Side-chain changes in a minibinder against a Listeriaceae DUF960 protein

The starting design is a helical minibinder of 68 residues, which lays its fourth helix across strands and loops of a DUF960 domain-containing protein from Listeriaceae. All structures and outcomes here are computed, so every statement about binding is a prediction from a modeled interface, not a measurement.

Target: MAKSKLFCHGKRRESHKMPPKYRTRAIDAEIPFEIQDILWQLFTILKQSQKPIDYLHVFELSIEPETQRQTIYHRQEVPAYKKTVHATLTTTKPIHHTIWIIEEADYLMMLFPSDY

Starting binder: QNFESLEDLAKEVMRLYKQPGSEGIIKEYFVNLSADDFDELIKILSKYMSPEALFRVQRMYREALAQQ

Folding the sequences together gives this model.
């Protein structure tokens, strides 16, 4: 993929806003808002870092056995990026799931792999 | 290159997918593939490829169609 599209222009104010964020009905039913918010924050931080980002972001959620904290392994393939965070949840218990955030042309979507 | 079956195409796609820089070649195989044939190809690939790989193959098909 040519990188010229990453420099299309910086003169549009609207190009600095994130696209609309959506989630599947399955995400809405199964994933607490507190956890959804953390995933969006992780995605947004990476997107705003001025690094090129992938269109597919994978979040592997697990429960740290000794501390019972929410472990989140955030990764993308192109360019390679991997980061593990340990979050102390305030209103919810930690969960075990794999969750994607994907970027389409005009929107972002949070979903389970099985939703796709 | 002509393939005798979607199964043969699937084998070649899986072989190429593992090779760096092969995306353009895979897209060339997809450019004349009907939506129905692509859906069948995905069913075949789903037996062998991860959900992440399948998502990326599906993106390649959309990109190949967009180039026409």
């Amino acid at each position: 993929m040519a990188k010229s599209k990453l420099f299309c222009h910086g003169k549009r104010r609207e190009s600095h806003k994130m696209p609309p964020k959506y989630r599947t009905r399955a995400i809405d039913a199964e994933i607490p808002f507190e956890i959804q918010d953390i995933l969006w924050q992780l995605f947004t931080i990476l997107k705003q870092s001025q690094k090129p980002i992938d269109y597919l972001h994978v979040f592997e959620l697990s429960i740290e056995p000794e501390t019972q904290r929410q472990t989140i392994y955030h990764r993308q393939e192109v360019p390679a990026y991997k980061k593990t965070v340990h979050a102390t949840l305030t209103t919810t218990k930690p969960i075990h799931h794999t969750i994607w955030i994907i970027e389409e042309a005009d929107y972002l979507m949070m979903l389970f792999p099985s939703d796709y | 290159q002509n393939f005798e079956s979607l199964e043969d195409l699937a084998k070649e796609v899986m072989r190429l997918y593992k090779q760096p820089g092969s995306e353009g070649i895979i897209k060339e195989y997809f450019v004349n593939l009907s939506a129905d044939d692509f859906d069948e190809l995905i069913k075949i690939l789903s037996k062998y490829m991860s959900p992440e790989a399948l998502f990326r193959v599906q993106r390649m098909y959309r990109e190949a169609l967009a180039q026409q």

Binder P51 rests on target W100, and binder F55 lies in a largely aromatic patch. Around them, binder E52, R56, R59 and R62 pair with opposite charges on the target. Each step mutates the binder and is compared with the incumbent, the best design so far.

The first step is R59L. The arginine lies against target Y55, hydrogen-bonds to the backbone of target E103 and forms a salt bridge with target E104. Predicted affinity falls sharply, and the variant cannot be placed reliably on the target. Leucine has neither charge nor a side-chain hydrogen-bond donor, which probably leaves it ill suited to this polar site.

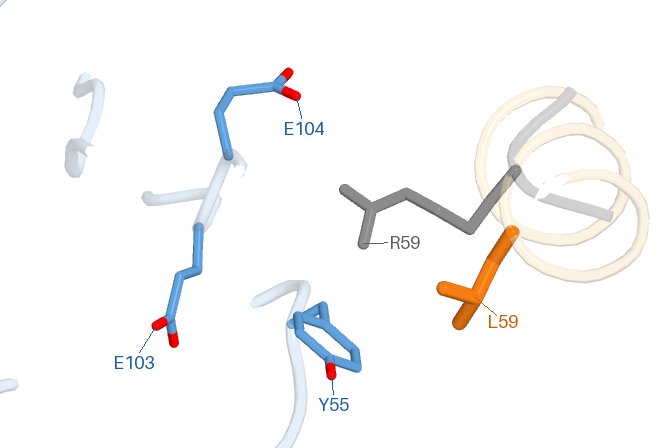
R59L beside target Y55, E103 and E104, with the old side chain in gray, the new one in orange and target residues in blue. Only one of the repeated predictions is pictured each time, with dashes for its possible hydrogen bonds; the discussion ignores those that don't recur across predictions.

F55I changes the phenylalanine nestled among target Y55, L56, W100, I102 and Y116. The mutation is predicted to be strongly deleterious, with no dependable binding mode. Isoleucine is hydrophobic too, but its short, branched shape probably cannot cover the surface that a flat ring does.

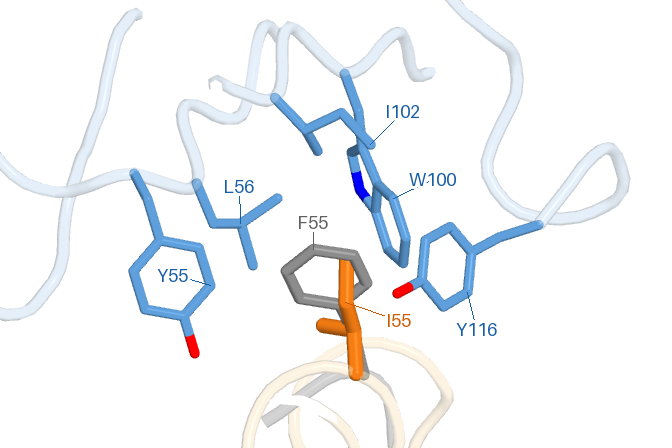
F55I among target Y55, L56, W100, I102 and Y116.

R59M puts methionine in place of the arginine that reaches target Y55, E103 and E104. The result is a far poorer predicted binder whose placement is uncertain. Methionine retains much of arginine's length and flexibility, so the missing polar, charged tip is the likely cause.

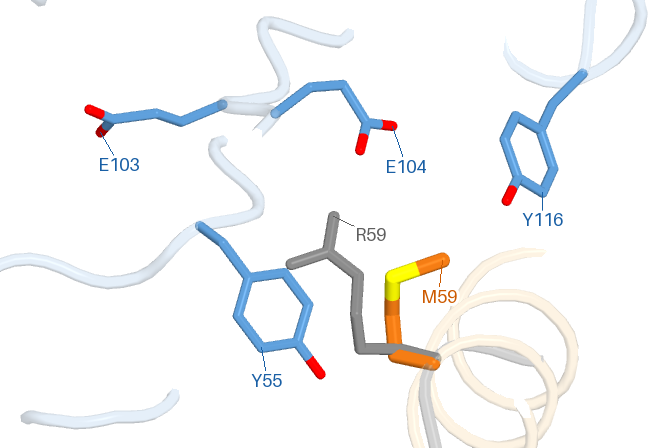
R59M laid onto the earlier design's pose, near target Y55, E103, E104 and Y116.

E52Y replaces a glutamate that touches target L56, V58 and W100 and pairs with target R75, although it also sits near the like charge of target E60. Predicted affinity drops steeply, and no trustworthy complex emerges. Any relief from repulsion seems outweighed by losing the salt bridge and having to house a bulky ring.

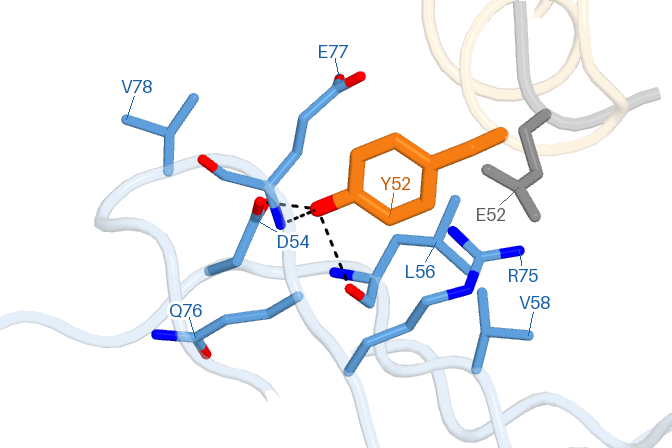
E52Y near target D54, L56, V58, R75, Q76, E77 and V78.

F55Y adds a hydroxyl to the ring lying among target Y55, L56, W100, I102 and Y116. This is predicted to be beneficial, and the variant becomes the incumbent. The tyrosine keeps all those neighbors and gains a hydrogen bond to target E104. It appears to suit a hydrophobic patch with an acidic rim, serving both parts with one side chain.

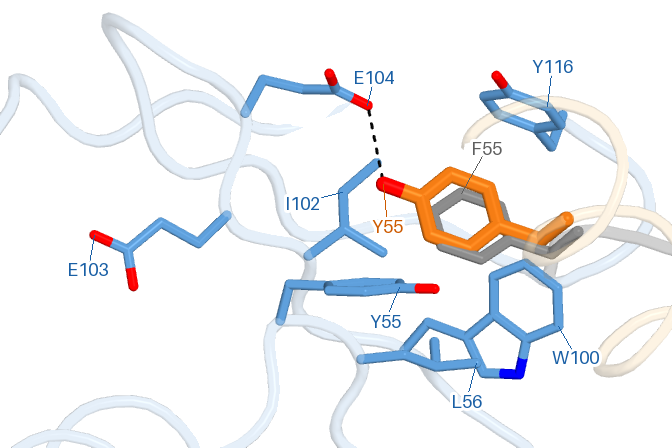
F55Y with target Y55, L56, W100, I102, E103, E104 and Y116.

R56Y alters an arginine that forms salt bridges with target D54 and E77, hydrogen-bonds to target Y55 and leans on target L56. The variant is a much poorer predicted binder. The new tyrosine hydrogen-bonds to D54 and touches L56, but both salt bridges are gone. Binder K18 takes up E77, while binder Y55 loses its bond to target E104. A neutral ring is probably a weak substitute for a cation between acidic groups.

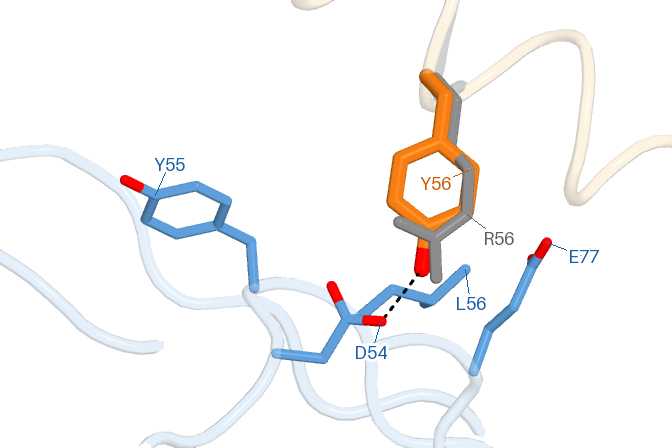
R56Y beside target D54, Y55, L56 and E77.

E52Q swaps an acid for its amide at the position that contacts target L56, V58 and W100 and pairs with target R75. Predicted affinity falls. Glutamine still meets L56 and W100, but loses V58 and the salt bridge. Since the two side chains are nearly the same size, the negative charge itself appears to matter.

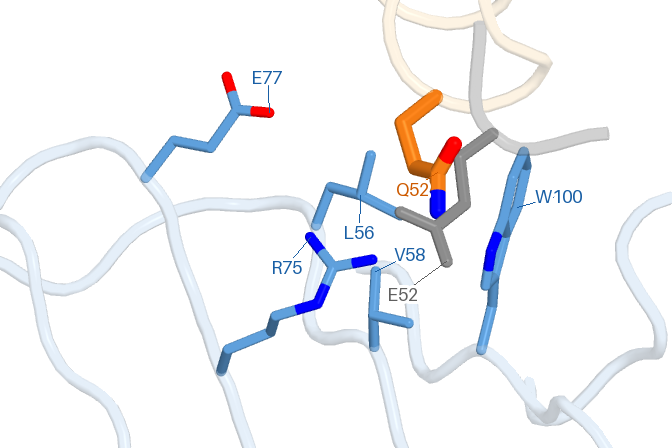
E52Q with target L56, V58, R75, E77 and W100.

R59K exchanges one cation for another where arginine engages target Y55, E104 and the E103 backbone. The mutation is predicted to be deleterious, though less so than leucine or methionine. Lysine preserves the Y55 contact and the salt bridge but misses the backbone hydrogen bond. Charge probably supplies part of this position's value, and arginine's broad guanidinium group adds to it by reaching the backbone as well.

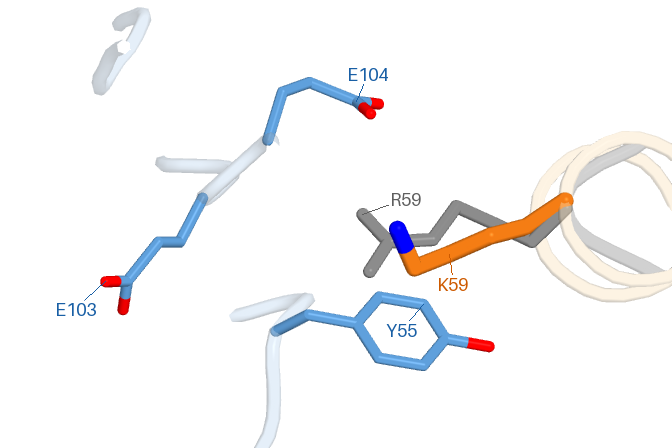
R59K beside target Y55, E103 and E104.

E52Y is next tried with tyrosine at binder position 55, again replacing the glutamate that adjoins target L56, V58 and W100 and pairs with R75. It is once more a far poorer predicted binder, without a credible placement. The improvement at 55 evidently does not compensate, and the penalty beyond that of glutamine suggests that shape matters alongside charge.

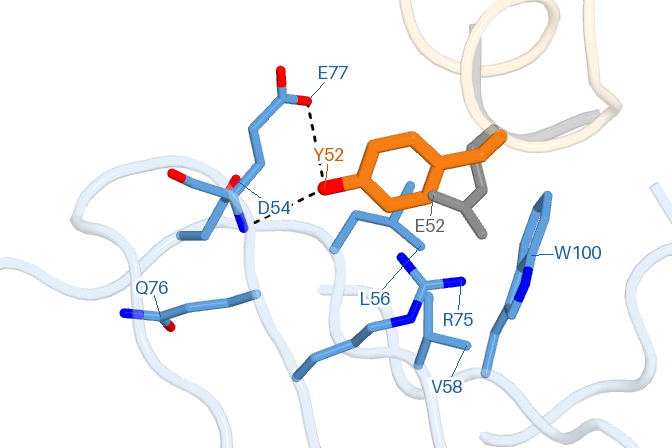
E52Y near target D54, L56, V58, R75, Q76, E77 and W100.

The next step combines K11E, Y55F, V57I and Q58R. Binder K11 and V57 have no lasting contact with the target, Q58 rests against target Y116, and binder Y55 occupies the aromatic patch while bonding to target E104. Together the mutations are predicted to be deleterious. Phenylalanine keeps the patch contacts and R58 still meets Y116, but the hydrogen bond to E104 disappears, as does one from binder R62 to Y116. Undoing F55Y is a plausible cause, though the other mutations may contribute.

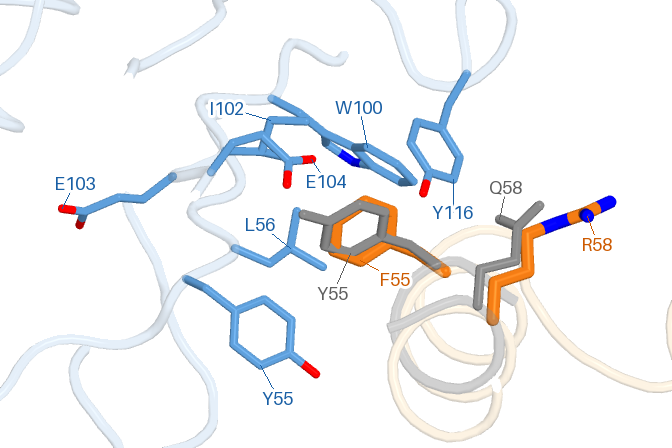
Y55F and Q58R with target Y55, L56, W100, I102, E103, E104 and Y116.

Q58V shortens the binder side chain lying against target Y116. Predicted affinity declines. Valine only grazes the tyrosine, and binder R59 loses its salt bridge to target E104. The position probably needs more reach, and valine's low helix propensity may also unsettle its neighbors.

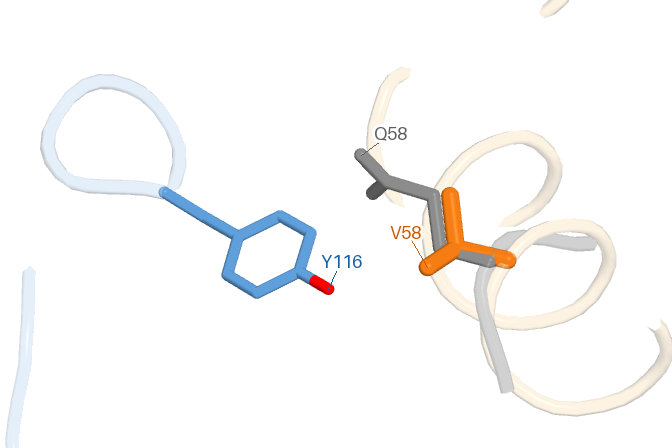
Q58V beside target Y116.

Y55L removes the binder ring that contacts target Y55, L56, W100, I102 and Y116 and bonds to E104. This is predicted to be highly deleterious, leaving no convincing bound arrangement. Leucine is comfortable in helices, so its resemblance in outcome to isoleucine suggests that the patch needs a broad aromatic surface.

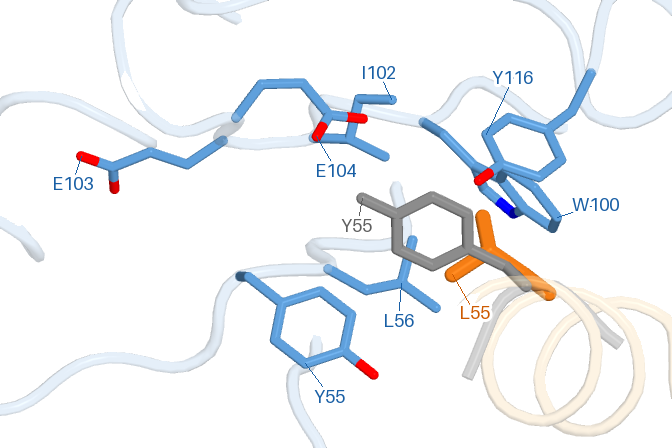
Y55L among target Y55, L56, W100, I102, E103, E104 and Y116.

E52L, Y55H, R59Y and R62E are introduced together. Binder E52 pairs with target R75, and binder Y55 fills the aromatic patch. R59 and R62 both pair with target E104, also bonding to the E103 backbone and Y116 respectively. Predicted affinity plunges, and the binder's position is unresolved. Stripping away salt bridges, shrinking the ring and putting an acid near E104 could each hurt, but their effects cannot be separated.

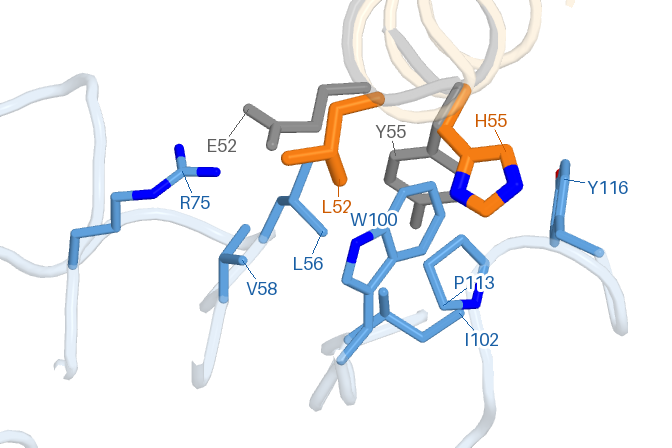
Y55H and E52L laid onto the earlier design's pose, with target L56, V58, R75, W100, I102, P113 and Y116.

P20K changes a proline in the binder's first helix that makes no steady contact with the target. The variant is a better predicted binder and becomes the incumbent. Lysine does not engage the target either, but nearby binder S22 now hydrogen-bonds to target E77 through both backbone and side chain. Removing proline's constraint may let the adjoining loop settle against the target.

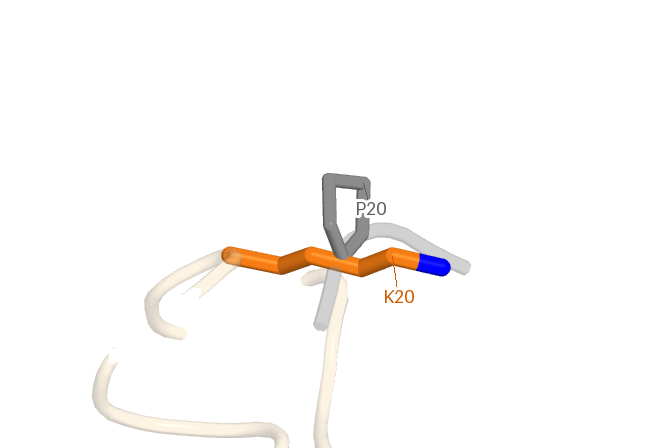
P20K, with no target residue close enough to be drawn.

M60I affects a residue of the binder's fourth helix that has no persistent target contact. It is predicted to be deleterious. Isoleucine also stays clear of the target, yet the bonds from binder S22 to target E77 vanish, along with the salt bridge from binder R59 to target E104. The effect seems indirect, perhaps a shift in the binder's internal packing.

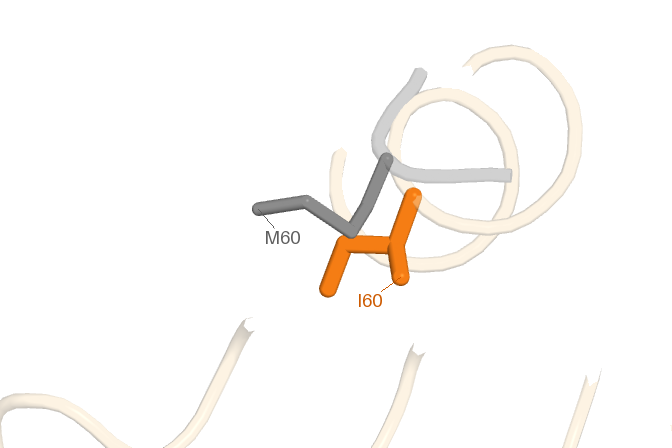
M60I, with no target residue near enough to show.

Another step joins D39Y, Y55I, R56T and R59W. Binder D39 has no regular target contact, whereas binder Y55 occupies the aromatic patch, R56 pairs with target D54 and E77, and R59 engages target E103 and E104. The combination is a far poorer predicted binder, and no reliable complex is found. This agrees with the single substitutions at 55, 56 and 59, although no one mutation can be blamed.

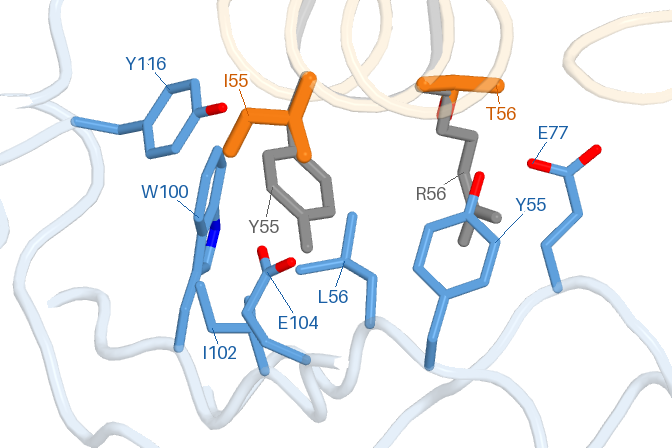
Y55I and R56T laid onto the earlier design's pose, with target Y55, L56, E77, W100, I102, E104 and Y116.

V31T, V57I, Q58K and M60I are then made together. Of the original residues, only Q58 consistently touches the target, at Y116. Predicted affinity rises, and this variant becomes the incumbent. K58 keeps the Y116 contact, and the other new residues stay off the target. Binder E23 now meets target V78, while binder E52 loses touch with target V58 and W100. These contacts do not clearly explain the gain, and no single mutation can be credited. M60I was predicted to be deleterious alone, so its effect may depend on its neighbors.

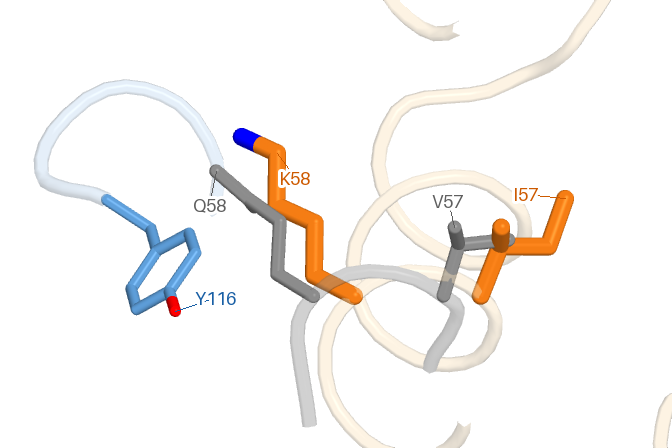
Q58K and V57I near target Y116.

This design is the best overall, carrying P20K, V31T, F55Y, V57I, Q58K and M60I. It is a far better predicted binder than the start, and its interface is modeled with confidence.

Final binder: QNFESLEDLAKEVMRLYKQKGSEGIIKEYFTNLSADDFDELIKILSKYMSPEALYRIKRIYREALAQQ

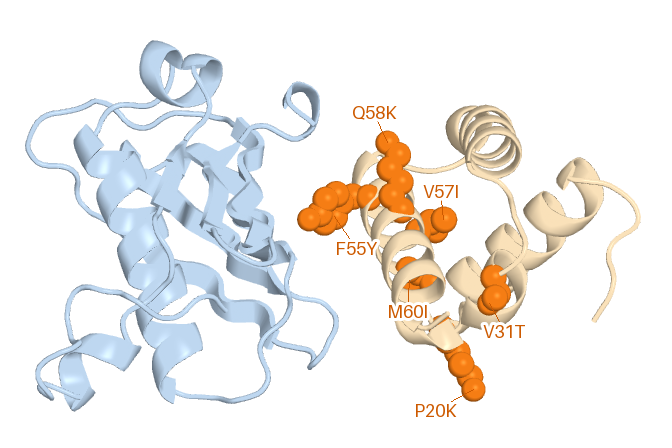
The whole final complex, with the target in pale blue, the binder in pale orange and side chains that differ from the start as orange spheres.

The predictions favor an aromatic center surrounded by matched charges on the binder's fourth helix. Position 55 does best as tyrosine, covering target Y55, L56, W100, I102 and Y116 while hydrogen-bonding to E104. Binder position 52 favors glutamate opposite target R75, position 56 arginine between target D54 and E77, and position 59 arginine, which reaches both target E104 and the E103 backbone. At binder 58, a long side chain such as glutamine or lysine maintains contact with target Y116. Binder P51 on target W100 and R62 beside target E104 persist, though neither was varied alone.

Outside that helix, the predictions favor lysine over proline at binder 20, with the following loop meeting target E77 and V78. They disfavor branched aliphatic residues at binder 55, valine at 58, and uncharged replacements at 52, 56 or 59. Even the conservative exchanges of glutamate for glutamine at 52 and arginine for lysine at 59 lower predicted affinity.